# Fitting a nanobody to a Plantibacter Ig domain

The surface this nanobody covers, on a bacterial Ig domain-containing protein from Plantibacter, combines a proline-rich loop, an exposed glutamate and strands bearing hydrophobic side chains. All structures and binding outcomes here are computed, not measured.

Target: MSDRTRPTWQYVGILLIVSSALVGCTGPDAPSPSPTTSTLAPGNESTAKGEDPTPIPPEAVLVFATVDADGAAVSASAYVAGVIENGGTCTFTFSAGDAVVTAEAEGLADRATTSCGTVQVPIDQFTSGPWSASVSYTSATISELVSASSPLEIP

Starting nanobody: QVQLVESGGGLVQPGGSLRLSCAASGFSFRIVFMGWYRQAPGKQRELVARFFRSGRTTYADSVKGRFTISGDNAKNTVYLQMNSLKPEDTAVYYCNALVIDLDSDGDLSLYWGQGTQVTVSS

Computed backbone of the complex, before any changes:
């Protein structure tokens, strides 16, 4: 695993609703309120309520599906965001009309995602022309996730 | 190394409409979702809507039925159509994007735009 350039995130310290939130069990009457100045810098933020990062719903993402440079195979790669686990199954599906080609890979937990790795399918399984590629993912905890389709042109 | 460019904000009368757009550009990434947050003066930033690469959408309750999020995966662009605008919708609207970073073995990275002002005032 290469730990190269990471995107720069600015983490502004979590702004709690005023420290007196711990003291706020005493119900204040309707005093003249100081306006709550919530000057939040851009970036990730977390509050005690409502503004906490929502969990990322699981989402299968096809990264690419292309004919290899030497023309001998189609390569495709995918990740599953929002779930990190081993033992699921990624199924790459390529279709053109009635023609269907599939390839499977085991999903492997990675630091931030479940990886489907990269599959290769020999070019002789494809007819020339326009195809569509997608990936689906299933596991003990996920019934099925299906990615958006991407076009794939076979020479 | 993803950049988000927002446009479409402005001043509008109550009941009016605006359309926001946000395009993601850069190298070595794939979108998981793009979305909109907003921050009104004196309030915390809140989620407005998300558009997932799969086509799924989610909305905050306060905007359901009035706002529609849509996207064009080929252009890495999301749009927010805002109808029946109310003074309460006045805020800075921020685009964000969660991406898979292909240079770091599929890590997730969250990017924010600089914001665009929407003002609804009679």
């Amino acid at each position: 695993m290469s730990d190269r350039t990471r995107p720069t995130w600015q983490y502004v310290g979590i702004l709690l609703i005023v420290s007196s939130a711990l003291v706020g069990c005493t119900g204040p009457d309707a005093p003249s309120p100081s306006p709550t100045t919530s000057t939040l810098a851009p970036g990730n933020e977390s509050t005690a309520k409502g503004e906490d990062p929502t969990p990322i719903p699981p989402e299968a993402v096809l990264v690419f599906a292309t004919v290899d440079a030497d023309g001998a195979a189609v390569s495709a790669s995918a990740y599953v965001a929002g779930v990190i686990e081993n033992g699921g199954t990624c199924t790459f599906t390529f279709s053109a009309g009635d023609a269907v080609v599939t390839a499977e890979a085991e999903g492997l937990a990675d630091r931030a995602t479940t990886s489907c790795g990269t599959v290769q399918v020999p070019i002789d399984q494809f007819t020339s022309g326009p195809w569509s590629a997608s990936v689906s993912y299933t596991s003990a905890t996920i019934s099925e996730l299906v990615s958006a389709s991407s076009p794939l042109e076979i020479p | 190394q993803v950049q988000l460019v927002e446009s479409g904000g402005g001043l509008v009368q109550p009941g009016g409409s605006l359309r926001l757009s946000c395009a993601a550009s850069g190298f070595s990434f794939r979108i998981v979702f793009m979305g909109w947050y907003r921050q009104a003066p004196g309030k915390q930033r809140e989620l407005v809507a998300r558009f997932f690469r799969s086509g799924r959408t989610t909305y905050a309750d306060s905007v359901k039925g009035r706002f529609t999020i849509s996207g064009d995966n080929a252009k890495n662009t999301v749009y927010l159509q805002m109808n029946s605008l109310k003074p309460e919708d006045t805020a800075v609207y921020y685009c964000n994007a969660l991406v898979i970073d292909l240079d770091s073995d599929g890590d997730l990275s969250l990017y924010w735009g600089q914001g665009t002002q929407v003002t609804v005032s009679s």

Numbering runs sequentially along each chain, without an antibody scheme. Every mutation is in the nanobody, and each mutant is compared with the template, the best design so far.

## 1. p.Arg30Met/p.Val32Phe

In CDR1, Arg30 rests on target Val61 and Val63 and hydrogen-bonds to the Val63 backbone, while Val32 meets target Glu59 and Ala81. What is the predicted effect on binding?

Decline, and a steep one. No reliable pose emerges. Phenylalanine may crowd the site, but either mutation could be responsible.

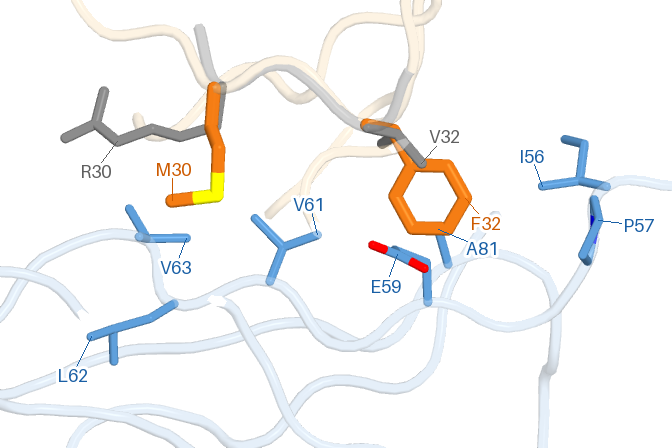
p.Arg30Met/p.Val32Phe near target Glu59, Val61 and Val63, with old side chains gray, new ones orange and target residues blue. Dashes in these pictures mark polar contacts in a single prediction; the text goes by what most predictions agree on, which may be fewer bonds.

## 2. p.Val32Ala

Val32 alone now changes, where it touches target Glu59 and Ala81. Does this weaken or strengthen the modelled grip?

It weakens it greatly, leaving no trustworthy pose. In this template, valine's two methyl groups seem to provide needed packing.

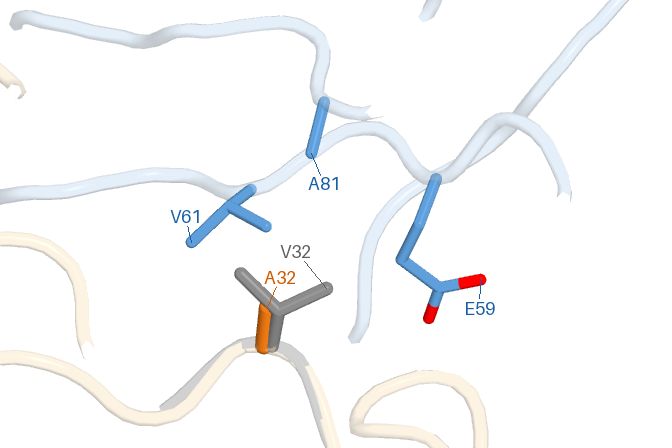
p.Val32Ala beside target Glu59, Val61 and Ala81.

## 3. p.Phe52Arg/p.Ser54Asp

In CDR2, Phe52 lies against target Pro57 and Glu59, and Ser54 hydrogen-bonds to Glu59. Is the mutant expected to bind better or worse?

Much worse, with no dependable placement. Aspartate may repel the glutamate, and arginine may cover the proline poorly.

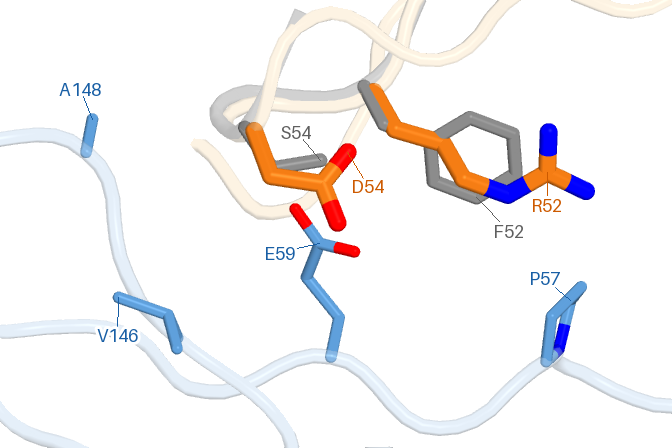
p.Phe52Arg/p.Ser54Asp near target Pro57 and Glu59.

## 4. p.Asp105Pro

CDR3's Asp105 only grazes target Tyr79 and Asp110. Is proline a gain or a loss for predicted binding?

A large gain, and this becomes the template. Pro105 packs on Tyr79 as the nanobody shifts and its Ile100 leaves that ring. Val32 reaches target Val61, the Arg53 backbone bonds to target Glu59, and Ser104 bonds to target Arg111. Proline probably stiffens the loop, suits an aromatic neighbor and removes repulsion from Asp110.

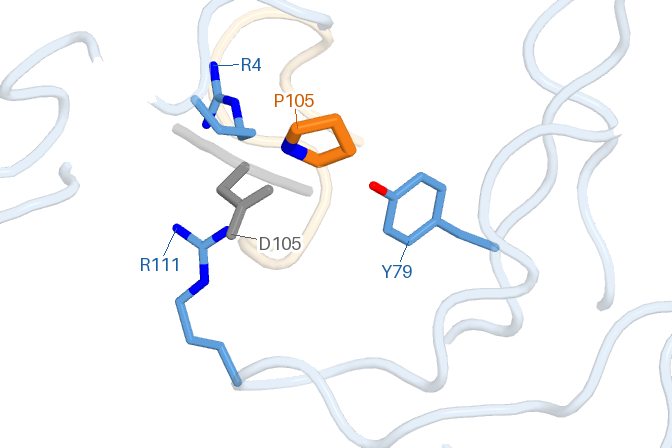
p.Asp105Pro with target Tyr79 and Arg111.

## 5. p.Ser104Glu/p.Leu108Pro

In CDR3, Ser104 hydrogen-bonds to target Arg111, and Leu108 covers target Ala81, Ala112 and Thr113. Which word sums up the computed effect?

Decline, a severe one, with no convincing pose. Glutamate could in principle pair with Arg111, but proline may sacrifice leucine's packing and distort the loop.

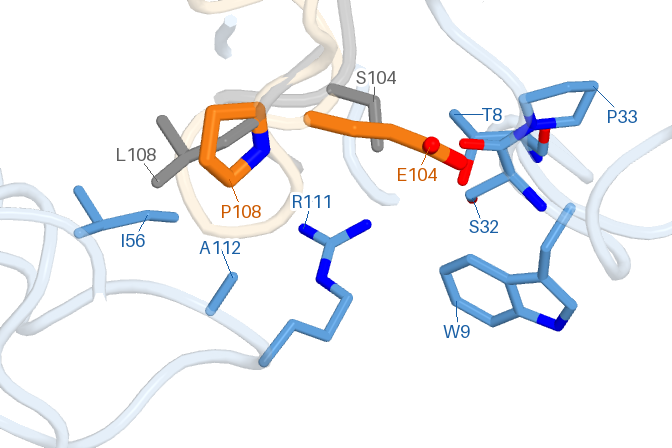
p.Ser104Glu/p.Leu108Pro near target Arg111 and Ala112.

## 6. p.Arg30Tyr

Arg30 now touches target Val61 and bonds to the Val63 backbone. Does tyrosine tighten or loosen the predicted hold?

It loosens it sharply. Tyr30 contacts both valines and bonds to the target's Leu62 backbone, but the nanobody moves. Despite new contacts from its Tyr37 and Ser54, the backbones of Arg53 and Ser54 let go of target Glu59. Accommodating the ring seems to pull CDR2 out of place.

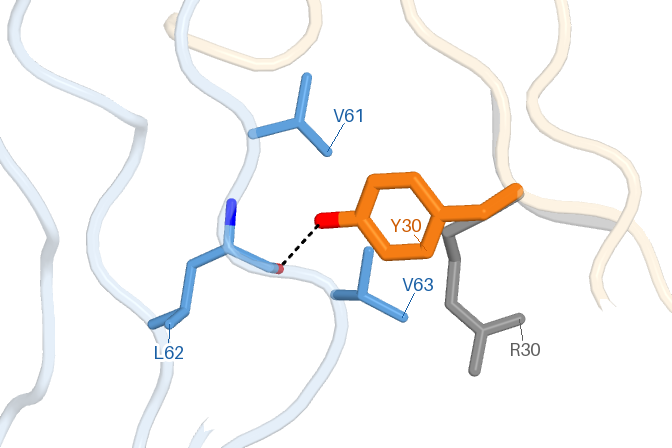
p.Arg30Tyr beside target Val61, Leu62 and Val63.

## 7. p.Arg30Phe/p.Ser104Asp

Arg30 sits at target Val61 and Val63, and Ser104 bonds to target Arg111. Should this pair bind better or worse in the model?

Far worse. Phe30 packs on both valines and Asp104 forms a salt bridge with Arg111, yet the pose shifts. The nanobody's Arg53 loses its bond to target Glu59, Ile100 trades target Val61 for Tyr79, and Asp107 stops packing on Arg111. As with tyrosine, a ring at position 30 may displace other contacts, though Asp104 could contribute.

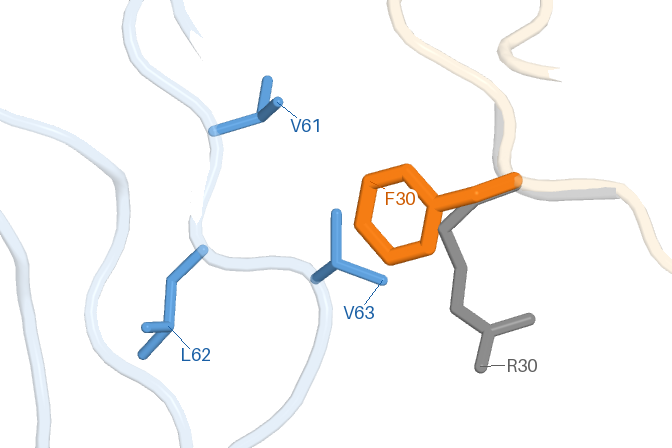
p.Arg30Phe beside target Val61, Leu62 and Val63.

## 8. p.Gly106Leu/p.Tyr111Arg

In CDR3, Gly106 makes a backbone-to-backbone hydrogen bond with target Ala112, and Tyr111 leans on target Thr47. Does predicted binding gain or lose?

It loses heavily, and the pose becomes uncertain. Such a close backbone approach may require glycine, although the missing tyrosine could also matter.

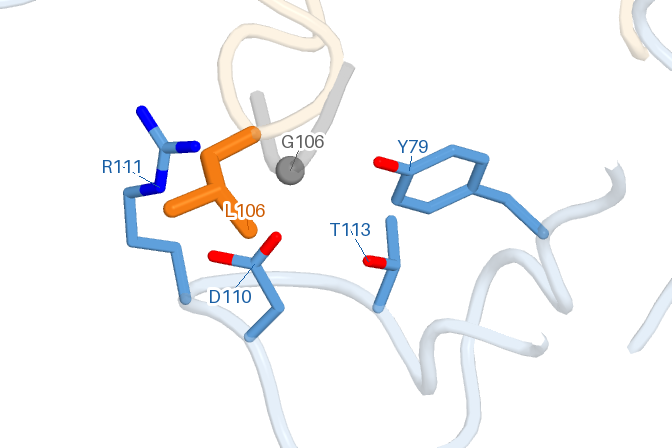
p.Gly106Leu near target Tyr79, Asp110 and Arg111.

## 9. p.Arg56Ser

CDR2's Arg56 forms a salt bridge with target Glu59. What does serine do to modelled binding?

Decline. The drop is large, and no credible pose remains. Serine is short and neutral, so the lost charge pair is the likely cause.

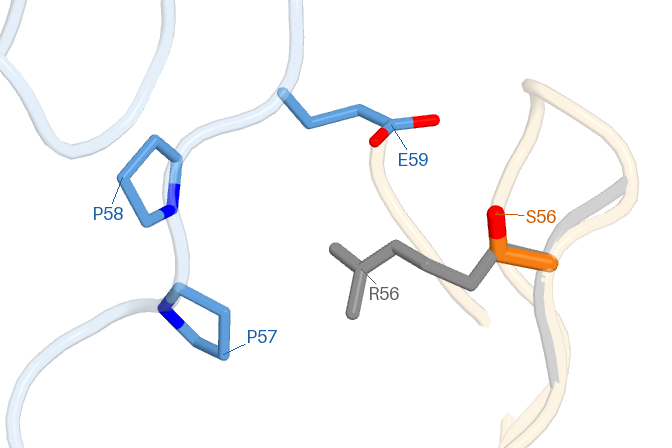
p.Arg56Ser near target Pro58 and Glu59.

## 10. p.Pro105Gln/p.Gly106Ser

Pro105 rests on target Tyr79, while Gly106 bonds to the target's Ala112 backbone. Is the expected grip weaker or stronger?

Much weaker, without a well-defined pose. Replacing both proline and glycine plausibly changes the shape of the CDR3 turn.

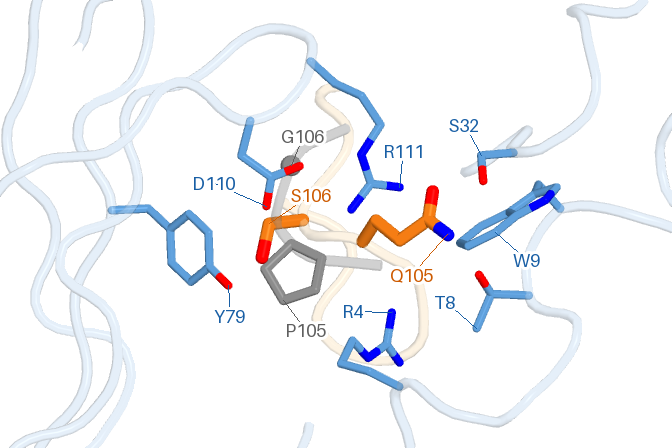
p.Pro105Gln/p.Gly106Ser near target Tyr79, Asp110 and Arg111.

## 11. p.Asp103Trp/p.Leu110Val

In CDR3, Asp103 has no lasting target contact, and Leu110 touches target Asp52. Is binding predicted to be better or worse?

Better, and both mutations join the template. Val110 packs along target Gly50, Glu51 and Asp52, bonding backbone to backbone with Gly50. As the pose adjusts, nanobody Tyr37 meets target Pro53, and both Tyr37 and Arg50 hydrogen-bond to target Thr54. The shorter valine may let the target loop come closer. Trp103 finds no consistent partner, so contacts do not explain any part it plays.

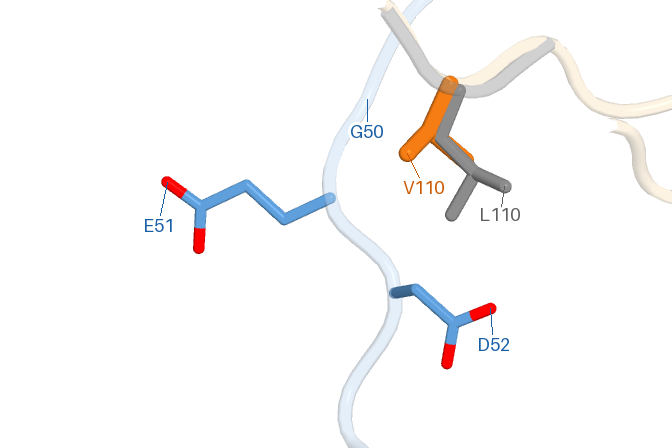
p.Leu110Val against target Gly50, Glu51 and Asp52.

## 12. p.Ser109Trp/p.Tyr111Phe

CDR3's Ser109 brushes target Lys49, and Tyr111 packs on target Thr47 and Lys49. Is this a computed gain or loss?

A loss, though a milder one. Trp109 only skims Thr47, and Phe111 has no stable contact. Framework Leu4 also leaves Thr47, and Val110 loses its bond to target Gly50. Tryptophan's bulk or the missing hydroxyl may unsettle this stretch of target loop.

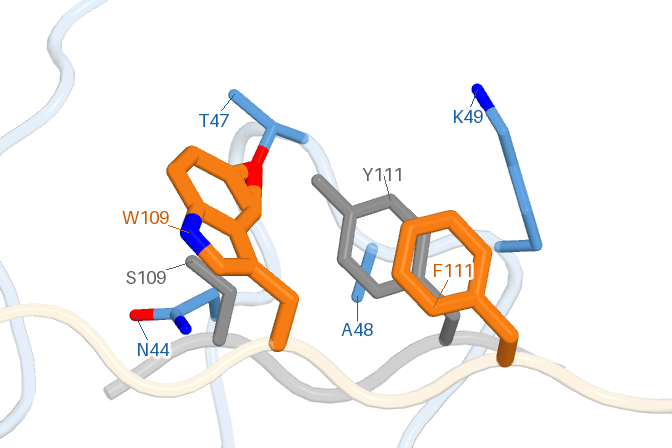
p.Ser109Trp/p.Tyr111Phe near target Thr47 and Lys49.

## 13. p.Arg30Ile/p.Val32Ala

Arg30 now packs on target Val63 and bonds to its backbone, while Val32 touches target Glu59, Val61 and Ala81. What verdict describes the predicted result?

Improvement, and both mutations are carried forward. Ile30 packs on Val61, and Ala32 keeps only Glu59. Nanobody Phe33 gains target Ile56 and Pro57, and Arg50 also reaches Pro57, although Leu102 leaves Val63 and Leu4 stops packing on target Thr47.

Smaller side chains may let CDR1 settle closer. Alanine alone fares badly in the starting design, so its value apparently depends on Ile30, the intervening mutations, or both.

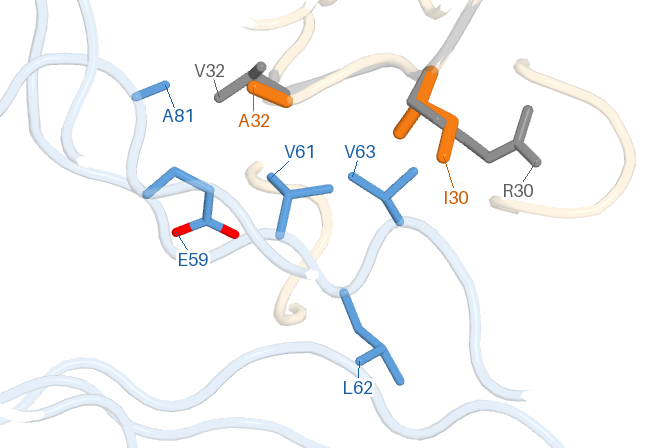
p.Arg30Ile/p.Val32Ala near target Glu59, Val61 and Val63.

## 14. p.Phe52Arg/p.Asp107Ser

Phe52 covers target Pro57 and Glu59, and CDR3's Asp107 packs against target Arg111 in a salt bridge. Does the modelled grip weaken or strengthen?

It weakens drastically, with no reliable pose. Removing an aromatic contact and a charge pair probably undermines two parts of the interface, and their shares cannot be separated.

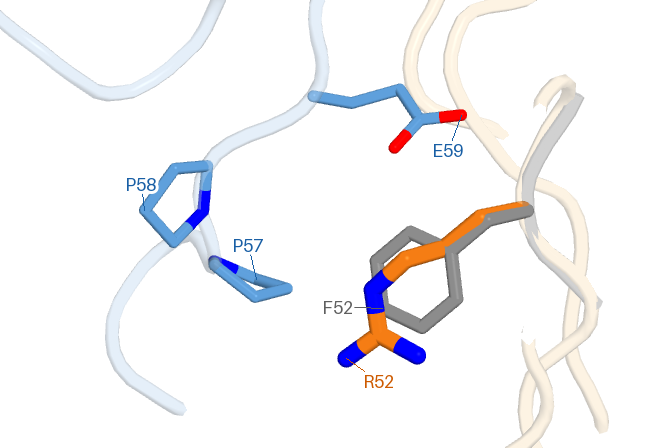
p.Phe52Arg near target Pro57, Pro58 and Glu59.

## 15. p.Arg50Tyr/p.Ser54Glu

CDR2's Arg50 pairs with target Asp52, bonds to Thr54 and packs on Pro57. Ser54 bonds to target Glu59 and touches Ser147. Would predicted binding be better or worse?

Far worse, and the placement is unresolved. Tyrosine cannot keep the salt bridge, and glutamate, like aspartate earlier, may be repelled by Glu59.

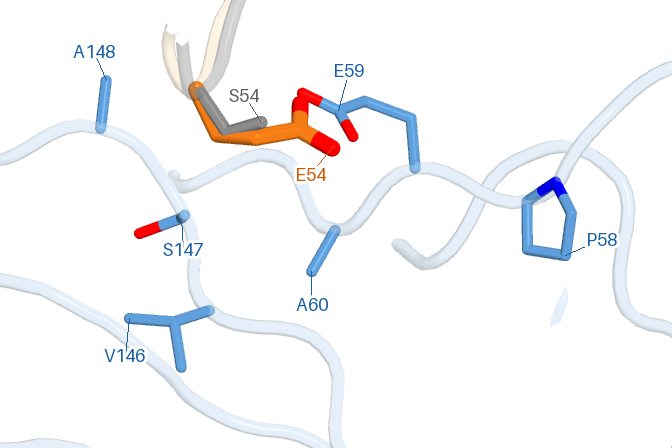
p.Ser54Glu near target Glu59 and Ser147.

## 16. p.Gly106Phe

Gly106, whose backbone bonds to target Ala112, changes alone here. Is phenylalanine an expected gain or loss?

A large loss. Phe106 packs on target Tyr79, Asp110 and Arg111, but the pose moves and the Ala112 bond disappears. Nanobody Ser104 and Asp107 both release Arg111. Together with the leucine and serine mutants, this suggests the turn needs glycine's small size or backbone freedom.

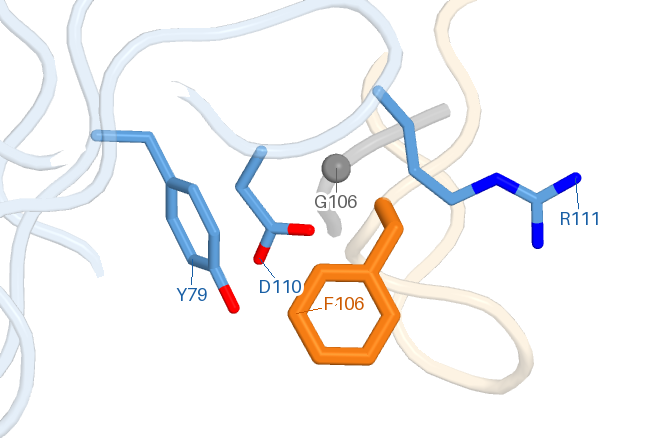
p.Gly106Phe beside target Tyr79, Asp110 and Arg111.

## What this target wants

The best design is mutant 13, carrying p.Arg30Ile/p.Val32Ala/p.Asp103Trp/p.Asp105Pro/p.Leu110Val. It has a confidently modelled interface and is predicted to bind far better than the start.

Final nanobody: QVQLVESGGGLVQPGGSLRLSCAASGFSFIIAFMGWYRQAPGKQRELVARFFRSGRTTYADSVKGRFTISGDNAKNTVYLQMNSLKPEDTAVYYCNALVIDLWSPGDLSVYWGQGTQVTVSS

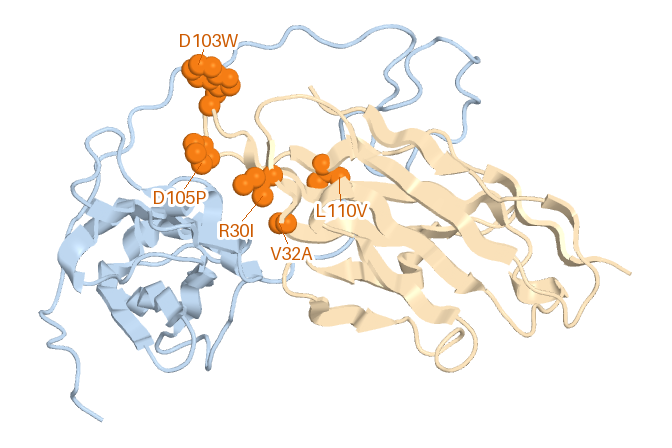
The final complex, with the target pale blue, the nanobody pale orange and side chains that differ from the start as orange spheres.

The predictions favor positive and polar partners for the target's acids: nanobody Arg56 and Ser54 at Glu59, and Arg50 and Tyr37 at Asp52 and Thr54. Target Ile56 and Pro57 take hydrophobic cover from Phe33, Phe52 and Leu98. Near target Val61, compact Ile30 and Ala32 work as a pair.

In CDR3, they favor Pro105 on target Tyr79, glycine at 106 against the Ala112 backbone, and Ser104 and Asp107 around Arg111. Leu108 covers target Ala81, while Val110 and Tyr111 hold the target loop from Thr47 to Asp52. Many of these preferences rest on contacts or paired mutations, so they are less certain than those for Arg56, Pro105 and Gly106.

The predictions argue against aromatic rings at position 30, acids at 54, losing Arg56 and any side chain at 106. Above all, they disfavor new local contacts that cost the existing bonds to target Glu59 and Arg111.